Biochemist: A lone tryptophan sits on a helix in this site, part of a DNA polymerase Y-family little finger domain-containing protein from Pentapetalae.

The target reads: MLVVEHWLNELCEELCERLQSDLNQNKRIAHTLTLHARAFKAGDSESHNKFPSKSCPLRYGAAKMKEDALYLFQAGLRDYLGSCRIKIHGGQHSGWRITSLSVSASKIVPIPSVSSY

The starting nanobody reads: QVQLQESGGGLVQTGGSLRLSCKASGRTSNLDIMAWSRQAPGKQREFVASISRSGKLIYYSGSVKGRFTVSRDNAKETVYLQMNDLKPEDSAVYYCAADEFTVSLNGGLDYKYWGRGTQVTVSS

Predicted structure:
């Protein structure tokens, strides 16, 4: 969990900087934040790719984006472990790991221009 | 539309070096992560290296780490792959790939845009 949170923080710092630069240069706002992950569980064949993508409204600011990304990850993880419900309670079955993690922004729309007449 | 065009492939002796380039054109302002992959005849395509737009997030496959270096020049919208100490098993078509407003921990093979590829042949 700490390792994943560290990874999310680094990804969010990069995405946030990129989005702020795009807003300043191209006057566009992204509205949707999406988290995608892949997980692997030892001893359970073909259960990879079951980690559901999660989305929420995008909030600008590194602190807010990190909070939202962690929430999305936790929601996705809860659903993923729900398919192995009996194992969530045991804690002894921490035989899963995250093999891929990404955050993305979408629904990027121009800010309406205000005439400077 | 984004178009990716690789260059710099060719024939080289074992132990030699090549530098690949990939230039992005079109609506490049959306691009964030860029990556290299390769595919040898009869093999599955495999990830080689990736680099985020800031250059802060760089990832290499284990088979090339220490021998290959990825870099990018955002002013030219170009990503590079410096390949040193080349081996015959590095022979493949090398593909450039990119994605929009997406930052990833590892590159995988799920990219929105792909180039046509450039052949690298390493002779014994």
């Amino acid at each position: 969990m700490l390792v994943v949170e560290h990874w999310l923080n680094e990804l969010c710092e990069e995405l946030c900087e990129r989005l702020q630069s795009d807003l300043n240069q191209n006057k566009r706002i992204a509205h949707t934040l999406t988290l995608h992950a892949r997980a692997f569980k030892a001893g359970d064949s073909e259960s990879h790719n079951k980690f559901p993508s999660k989305s929420c409204p995008l909030r600008y600011g590194a602190a807010k984006m990190k909070e939202d990304a962690l929430y999305l990850f936790q929601a996705g993880l809860r659903d993923y472990l729900g398919s192995c419900r009996i194992k969530i309670h045991g804690g002894q079955h921490s035989g899963w790991r995250i093999t891929s993690l990404s955050v993305s922004a979408s629904k990027i729309v121009p800010i309406p221009s205000v005439s400077s007449y | 539309q984004v178009q990716l065009q690789e260059s710099g492939g060719g024939l080289v002796q074992t132990g030699g070096s090549l530098r690949l380039s990939c230039k992005a054109s079109g609506r490049t302002s959306n691009l964030d992560i860029m990556a290299w992959s390769r595919q040898a005849p009869g093999k599955q395509r495999e990830f080689v290296a990736s680099i985020s737009r800031s250059g802060k997030l760089i990832y290499y496959s284990g088979s090339v780490k220490g021998r290959f270096t990825v870099s990018r020049d955002n002013a030219k919208e170009t990503v590079y792959l410096q390949m040193n100490d080349l081996k015959p098993e590095d022979s493949a078509v090398y593909y450039c790939a990119a994605d929009e407003f997406t930052v990833s921990l590892n590159g995988g093979l799920d990219y929105k845009y792909w180039g046509r590829g450039t052949q690298v042949t390493v002779s014994s």

How do they meet, numbering each chain sequentially?

Structural biologist: All structures and effects here come from computation, not experiment. The binder's CDR3 pairs its backbone with the target strand at L101, V103 and A105, laying side chains against the helix bearing W7. CDR1 and CDR2 face the target's charged E14, R18 and R28.

Biochemist: Do the binder mutations I33E, T102L and S104T make the association less stable?

Structural biologist: No, predicted association becomes more stable, and this mutant becomes the parent sequence. In CDR3, L102 keeps threonine's contact with target S104, while T104 rests against target S102, which serine only grazed. Both add nonpolar surface, perhaps improving the fit along the strand. In CDR1, position 33 has no lasting target contact either way.

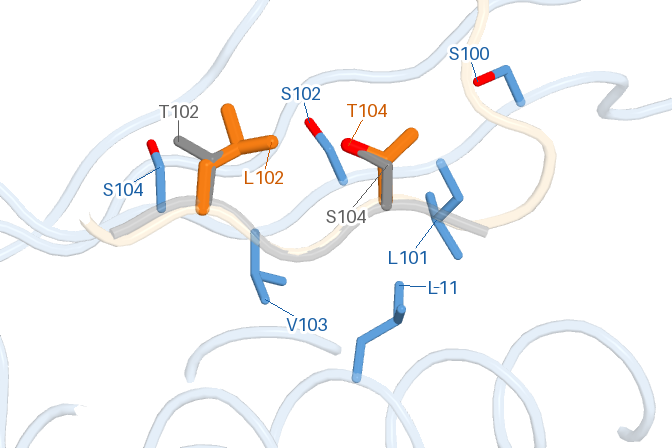
T102L and S104T near target S102 and S104, with old side chains gray, new ones orange and target residues blue. These views use one predicted model apiece and draw its polar contacts as dashes; the text goes by what most predictions agree on, which may be fewer bonds.

Biochemist: Would N30Q, L102H and N106L make the binder better?

Structural biologist: Probably not; it looks far worse. The longer Q30 loses asparagine's hydrogen bond to target R28. L106 trades a hydrogen bond to the target's T99 backbone for contact with W7 and T99. H102 gains a bond to target S102, apparently too little compensation.

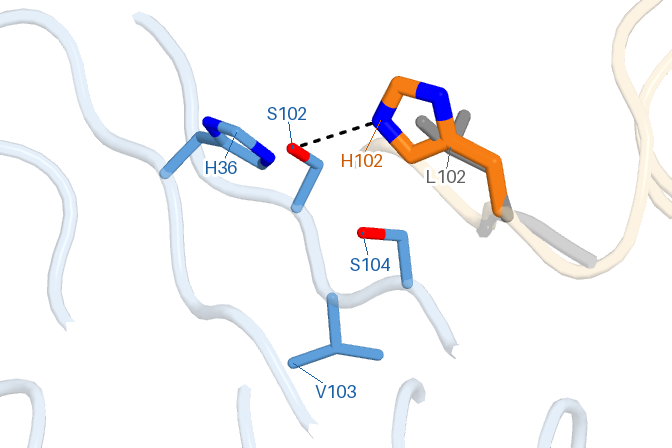
L102H beside target H36, S102 and S104.

Biochemist: I only have budget for mutants that improve binding. Does R53G with V103R and T104R qualify?

Structural biologist: It doesn't; predicted binding drops sharply. In CDR2, G53 gives up contact with target R18 and bonds to E14 through its backbone. Binder V103 nestled against target L11, E14 and L15, a largely greasy spot that probably suits arginine poorly. The pose shifts: R103 meets target S102, R104 meets W7, and binder F101 leaves the helix.

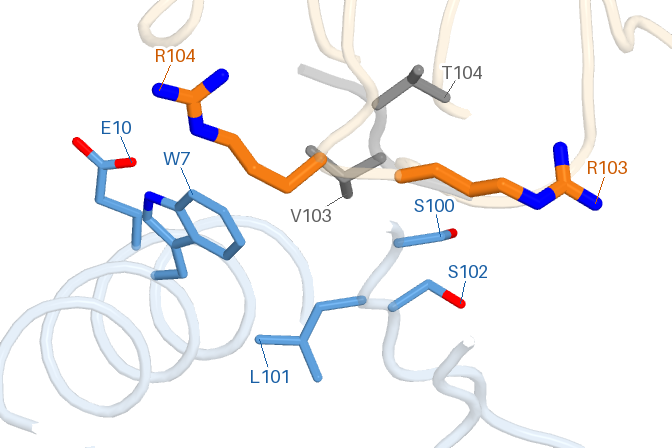
V103R and T104R near target W7, L101 and S102, with the old binder laid onto the new pose.

Biochemist: Does the L31S, R53Q, L102I mutant retain, exceed or fall short of the parent sequence's binding?

Structural biologist: It falls far short in the prediction. S31 keeps a backbone bond to target R18, I102 adds one, and Q53 trades R18 contact for a backbone bond to E14. However, binder S29 and N30 lose their bonds to target R18 and R28, so a loosened CDR1 may be the cost.

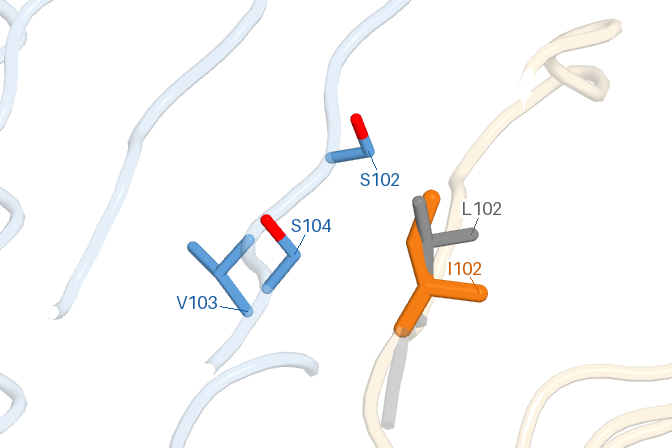
L102I beside target S102, V103 and S104.

Biochemist: Do R53M, L102T and V103K destabilize the association?

Structural biologist: Yes, predicted association becomes far less stable, with no reliable pose. M53 replaces a residue that lay against target R18, and T102 restores the starting residue. Lysine, like arginine earlier, puts a charge where valine met the target's leucines. That is a plausible cause, though both mutants also lose binder R53.

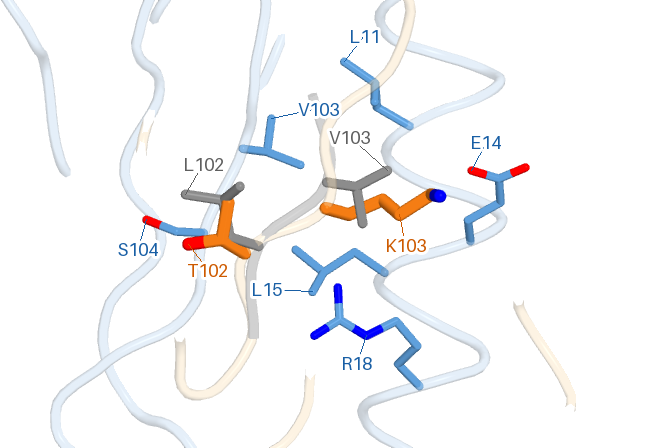
V103K and L102T near target L11, L15 and S104.

Biochemist: Would S52E, G108R and D110N improve the binder?

Structural biologist: Probably not; it looks much worse, and its placement is uncertain. Binder S52 hydrogen-bonded to target E14, which a glutamate could repel. Binder G108 and D110 only brushed target R38, and the new arginine might bring repulsion there too.

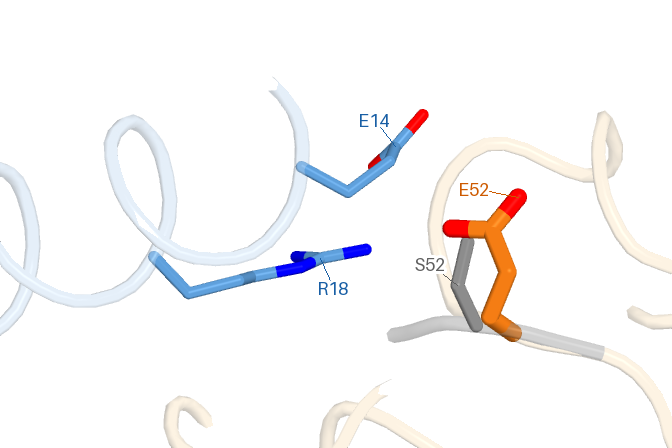
S52E beside target E14 and R18.

Biochemist: Is S52I with G108R and L109I worth my budget?

Structural biologist: It isn't; predicted binding falls steeply, without a dependable pose. Isoleucine cannot make serine's bond to target E14, and I109 reshapes a side chain that rested on target H36, R38 and S100. G108R recurs, so it could underlie both losses.

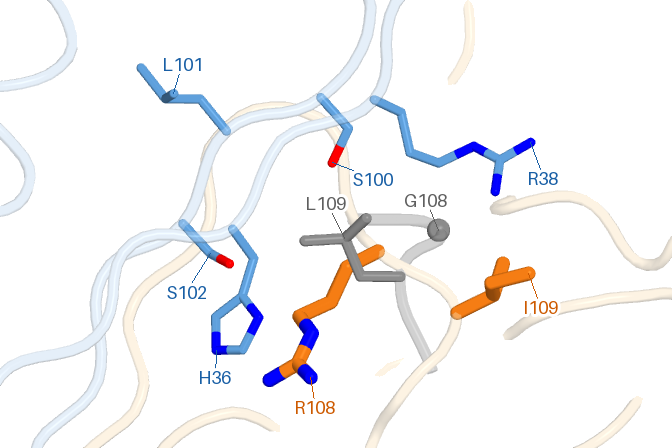
L109I and G108R near target H36, R38 and S100.

Biochemist: How does L31F, D32N, N106L compare with the parent sequence?

Structural biologist: It falls short in predicted binding. F31 loses the backbone bond to target R18, while N32 stays against R18 and removes a negative charge near E14. L106 again exchanges a hydrogen bond for nonpolar contact, here with target W7, I98 and T99. Binder N30 also loses its bond to R28, so the lost polar contacts may outweigh the gains.

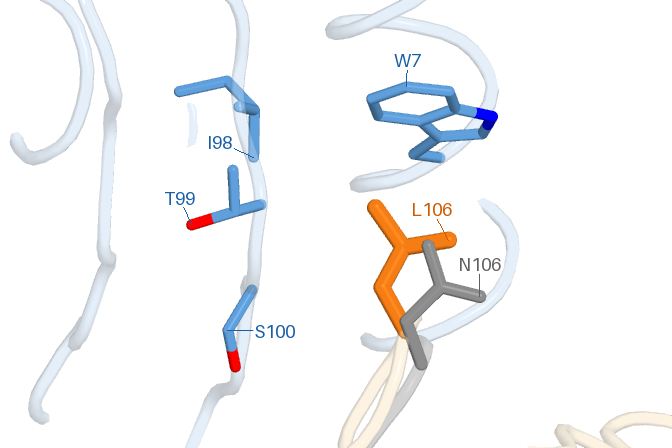
N106L beside target W7, I98 and T99.

Biochemist: Do S29R, L57Y and L102I make the association less stable?

Structural biologist: No, modelled association becomes more stable, giving a new parent sequence. In CDR2, L57 touched target L11 and E14; Y57 lies against E14 and R18 and hydrogen-bonds to E17, as suits a ring with a polar tip. Position 29's backbone bond moves from target R18 to R28. I102 adds contact with target S102 and a backbone bond to R18. The pose shifts, and binder D32 and E33 form salt bridges with R18. L102I also appeared in a much poorer mutant, so context seems to matter.

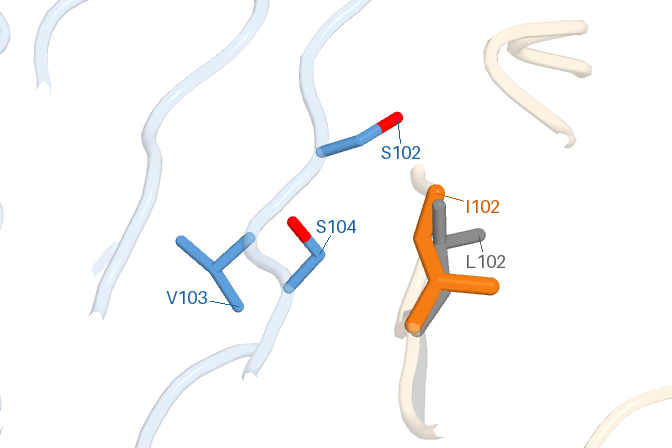
L102I alongside target S102, V103 and S104.

Biochemist: Would K56G, T104S and G108D make a better binder?

Structural biologist: Probably not; it looks far worse. G56 forfeits lysine's salt bridge to target E17, and S104 loses threonine's snug contact with target S102. D108, like glycine, hardly reaches the target. Binder D110 gains a bridge to target R38, but L105 loses touch with L11.

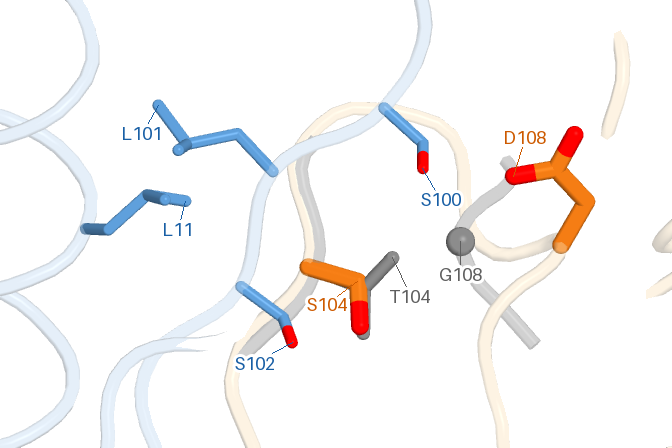
T104S and G108D near target L11, S100 and S102.

Biochemist: Does R29N with F101Y and D110E qualify for my budget?

Structural biologist: It doesn't; predicted binding plunges, and no trustworthy pose emerges. Binder F101 sat among target R18, L19, D22 and I108, where an added hydroxyl may not fit. The longer E110 could disturb aspartate's bond to target S102. Position 29 bonded through its backbone, making it a less obvious suspect.

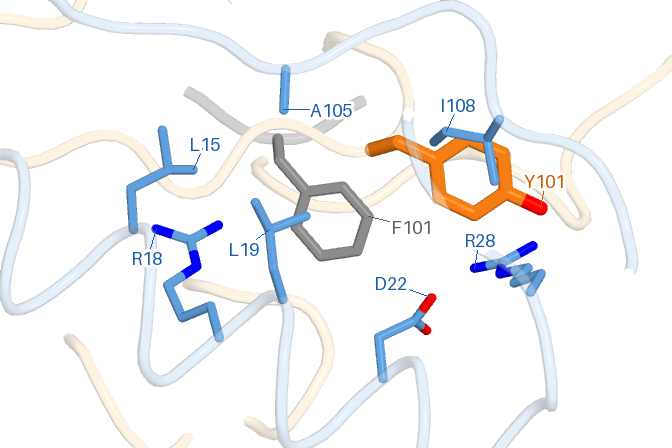
F101Y near target R18, L19, D22 and I108, with the mutant laid onto the earlier design's pose.

Biochemist: Does F101H, I102N, T104Q retain, exceed or fall short of the parent sequence's binding?

Structural biologist: It is predicted to fall far short, with no convincing placement. Histidine makes the ring beside target L19 and I108 more polar, while amides replace the branched side chains against target S102 and S104. Losing nonpolar surface along CDR3 may be the problem.

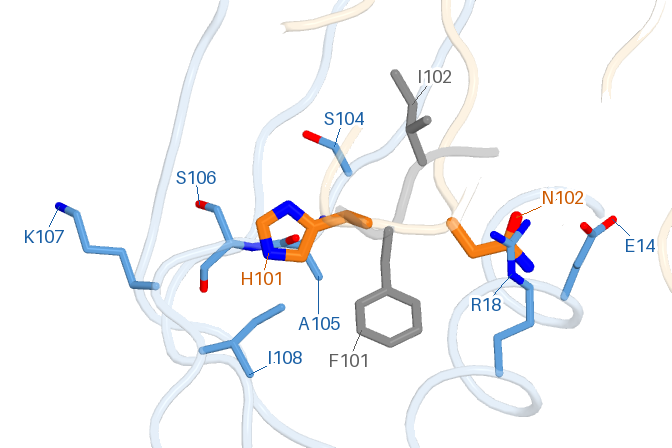
F101H and I102N near target R18, S104 and I108, with the mutant laid onto the earlier design's pose.

Biochemist: Do D32H, Y57K and T104V weaken the association?

Structural biologist: Yes, predicted association becomes much less stable, and the pose is unresolved. H32 removes an acid paired with target R18, and K57 swaps the ring lying against R18 for a like charge. V104 keeps threonine's shape beside target S102 but lacks its hydroxyl; its own effect is unclear.

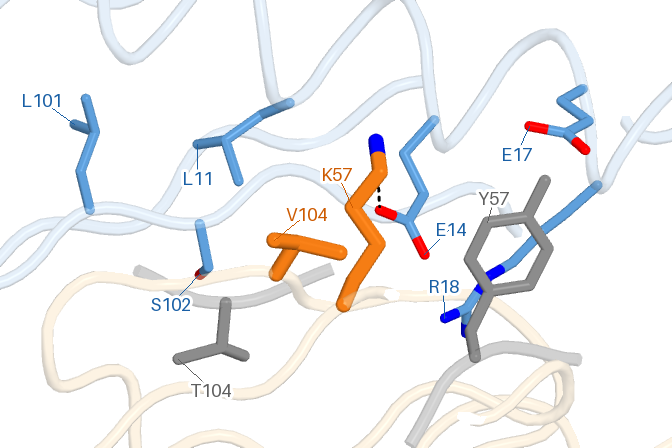
T104V and Y57K near target E17, R18 and S102.

Biochemist: Would E33R, K56S and L105S make the binder better?

Structural biologist: Probably not; it looks far worse and finds no reliable pose. R33 reverses a charge paired with target R18, S56 gives up the bridge to E17, and S105 removes the leucine covering W7 and L11. Any of these could be costly.

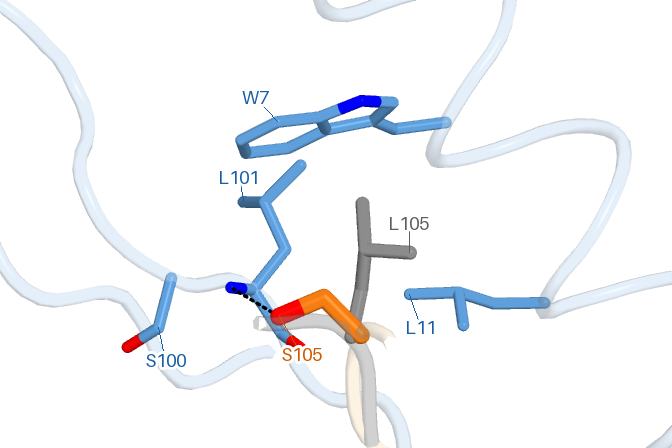
L105S beside target W7, L11 and L101.

Biochemist: Should my budget cover R29S with S52T and K112R?

Structural biologist: It qualifies; predicted binding goes up, and these mutations are kept. S29 preserves the backbone bond to target R28, so arginine seems dispensable there. T52 settles against target R18, which serine scarcely reached, perhaps thanks to its extra methyl. In CDR3, R112 just skims target S106, where lysine had no lasting contact.

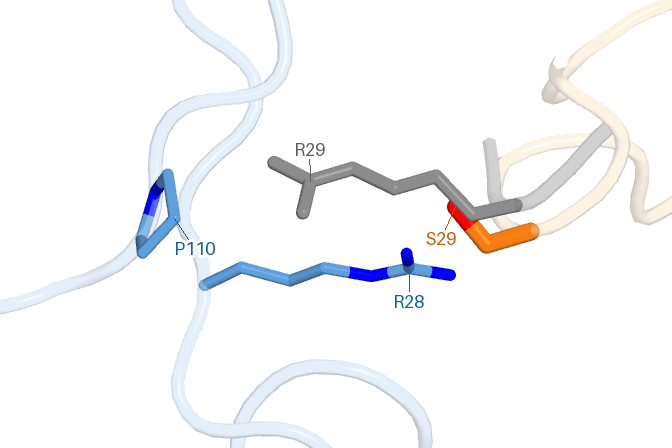
R29S near target R28 and P110.

Biochemist: Which design comes out best?

Structural biologist: That last mutant, predicted to be far better than the start, with a confidently modelled interface. It carries I33E, S52T, L57Y, T102I, S104T and K112R.

Its sequence is: QVQLQESGGGLVQTGGSLRLSCKASGRTSNLDEMAWSRQAPGKQREFVASITRSGKYIYYSGSVKGRFTVSRDNAKETVYLQMNDLKPEDSAVYYCAADEFIVTLNGGLDYRYWGRGTQVTVSS

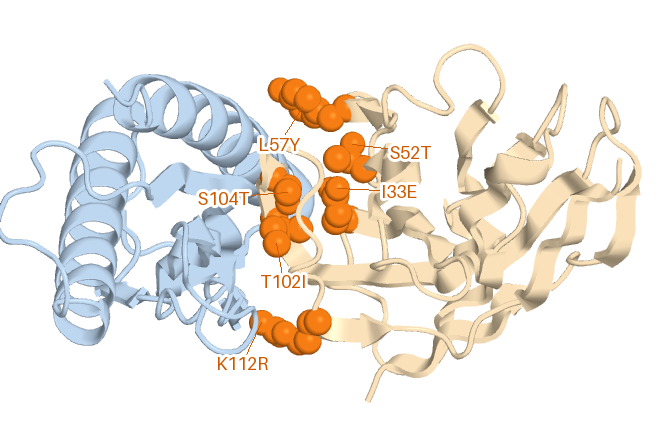
The final complex, with the target pale blue, the binder pale orange and side chains differing from the start as orange spheres.

Biochemist: What does this target want from a binder?

Structural biologist: Mutations came in groups, so individual preferences are inferences. The predictions favor a CDR3 paired with the target strand and presenting nonpolar side chains: binder F101 against target L19 and I108, V103 against L11 and L15, and L105 against W7. Between them, isoleucine or leucine at 102 and threonine at 104 suit the strand's serines.

Around that core, they favor acids at binder 32 and 33 for target R18, K56 and Y57 for target E17, and a small hydroxyl-bearing residue at 52. Binder N30 and D110 supply hydrogen bonds to target R28 and S102. They disfavor positive charge at binder 103, more polar residues at 101 or 105, charged replacements for G108, leucine at 106, and combinations that remove R53 or break the salt bridges to the target helix.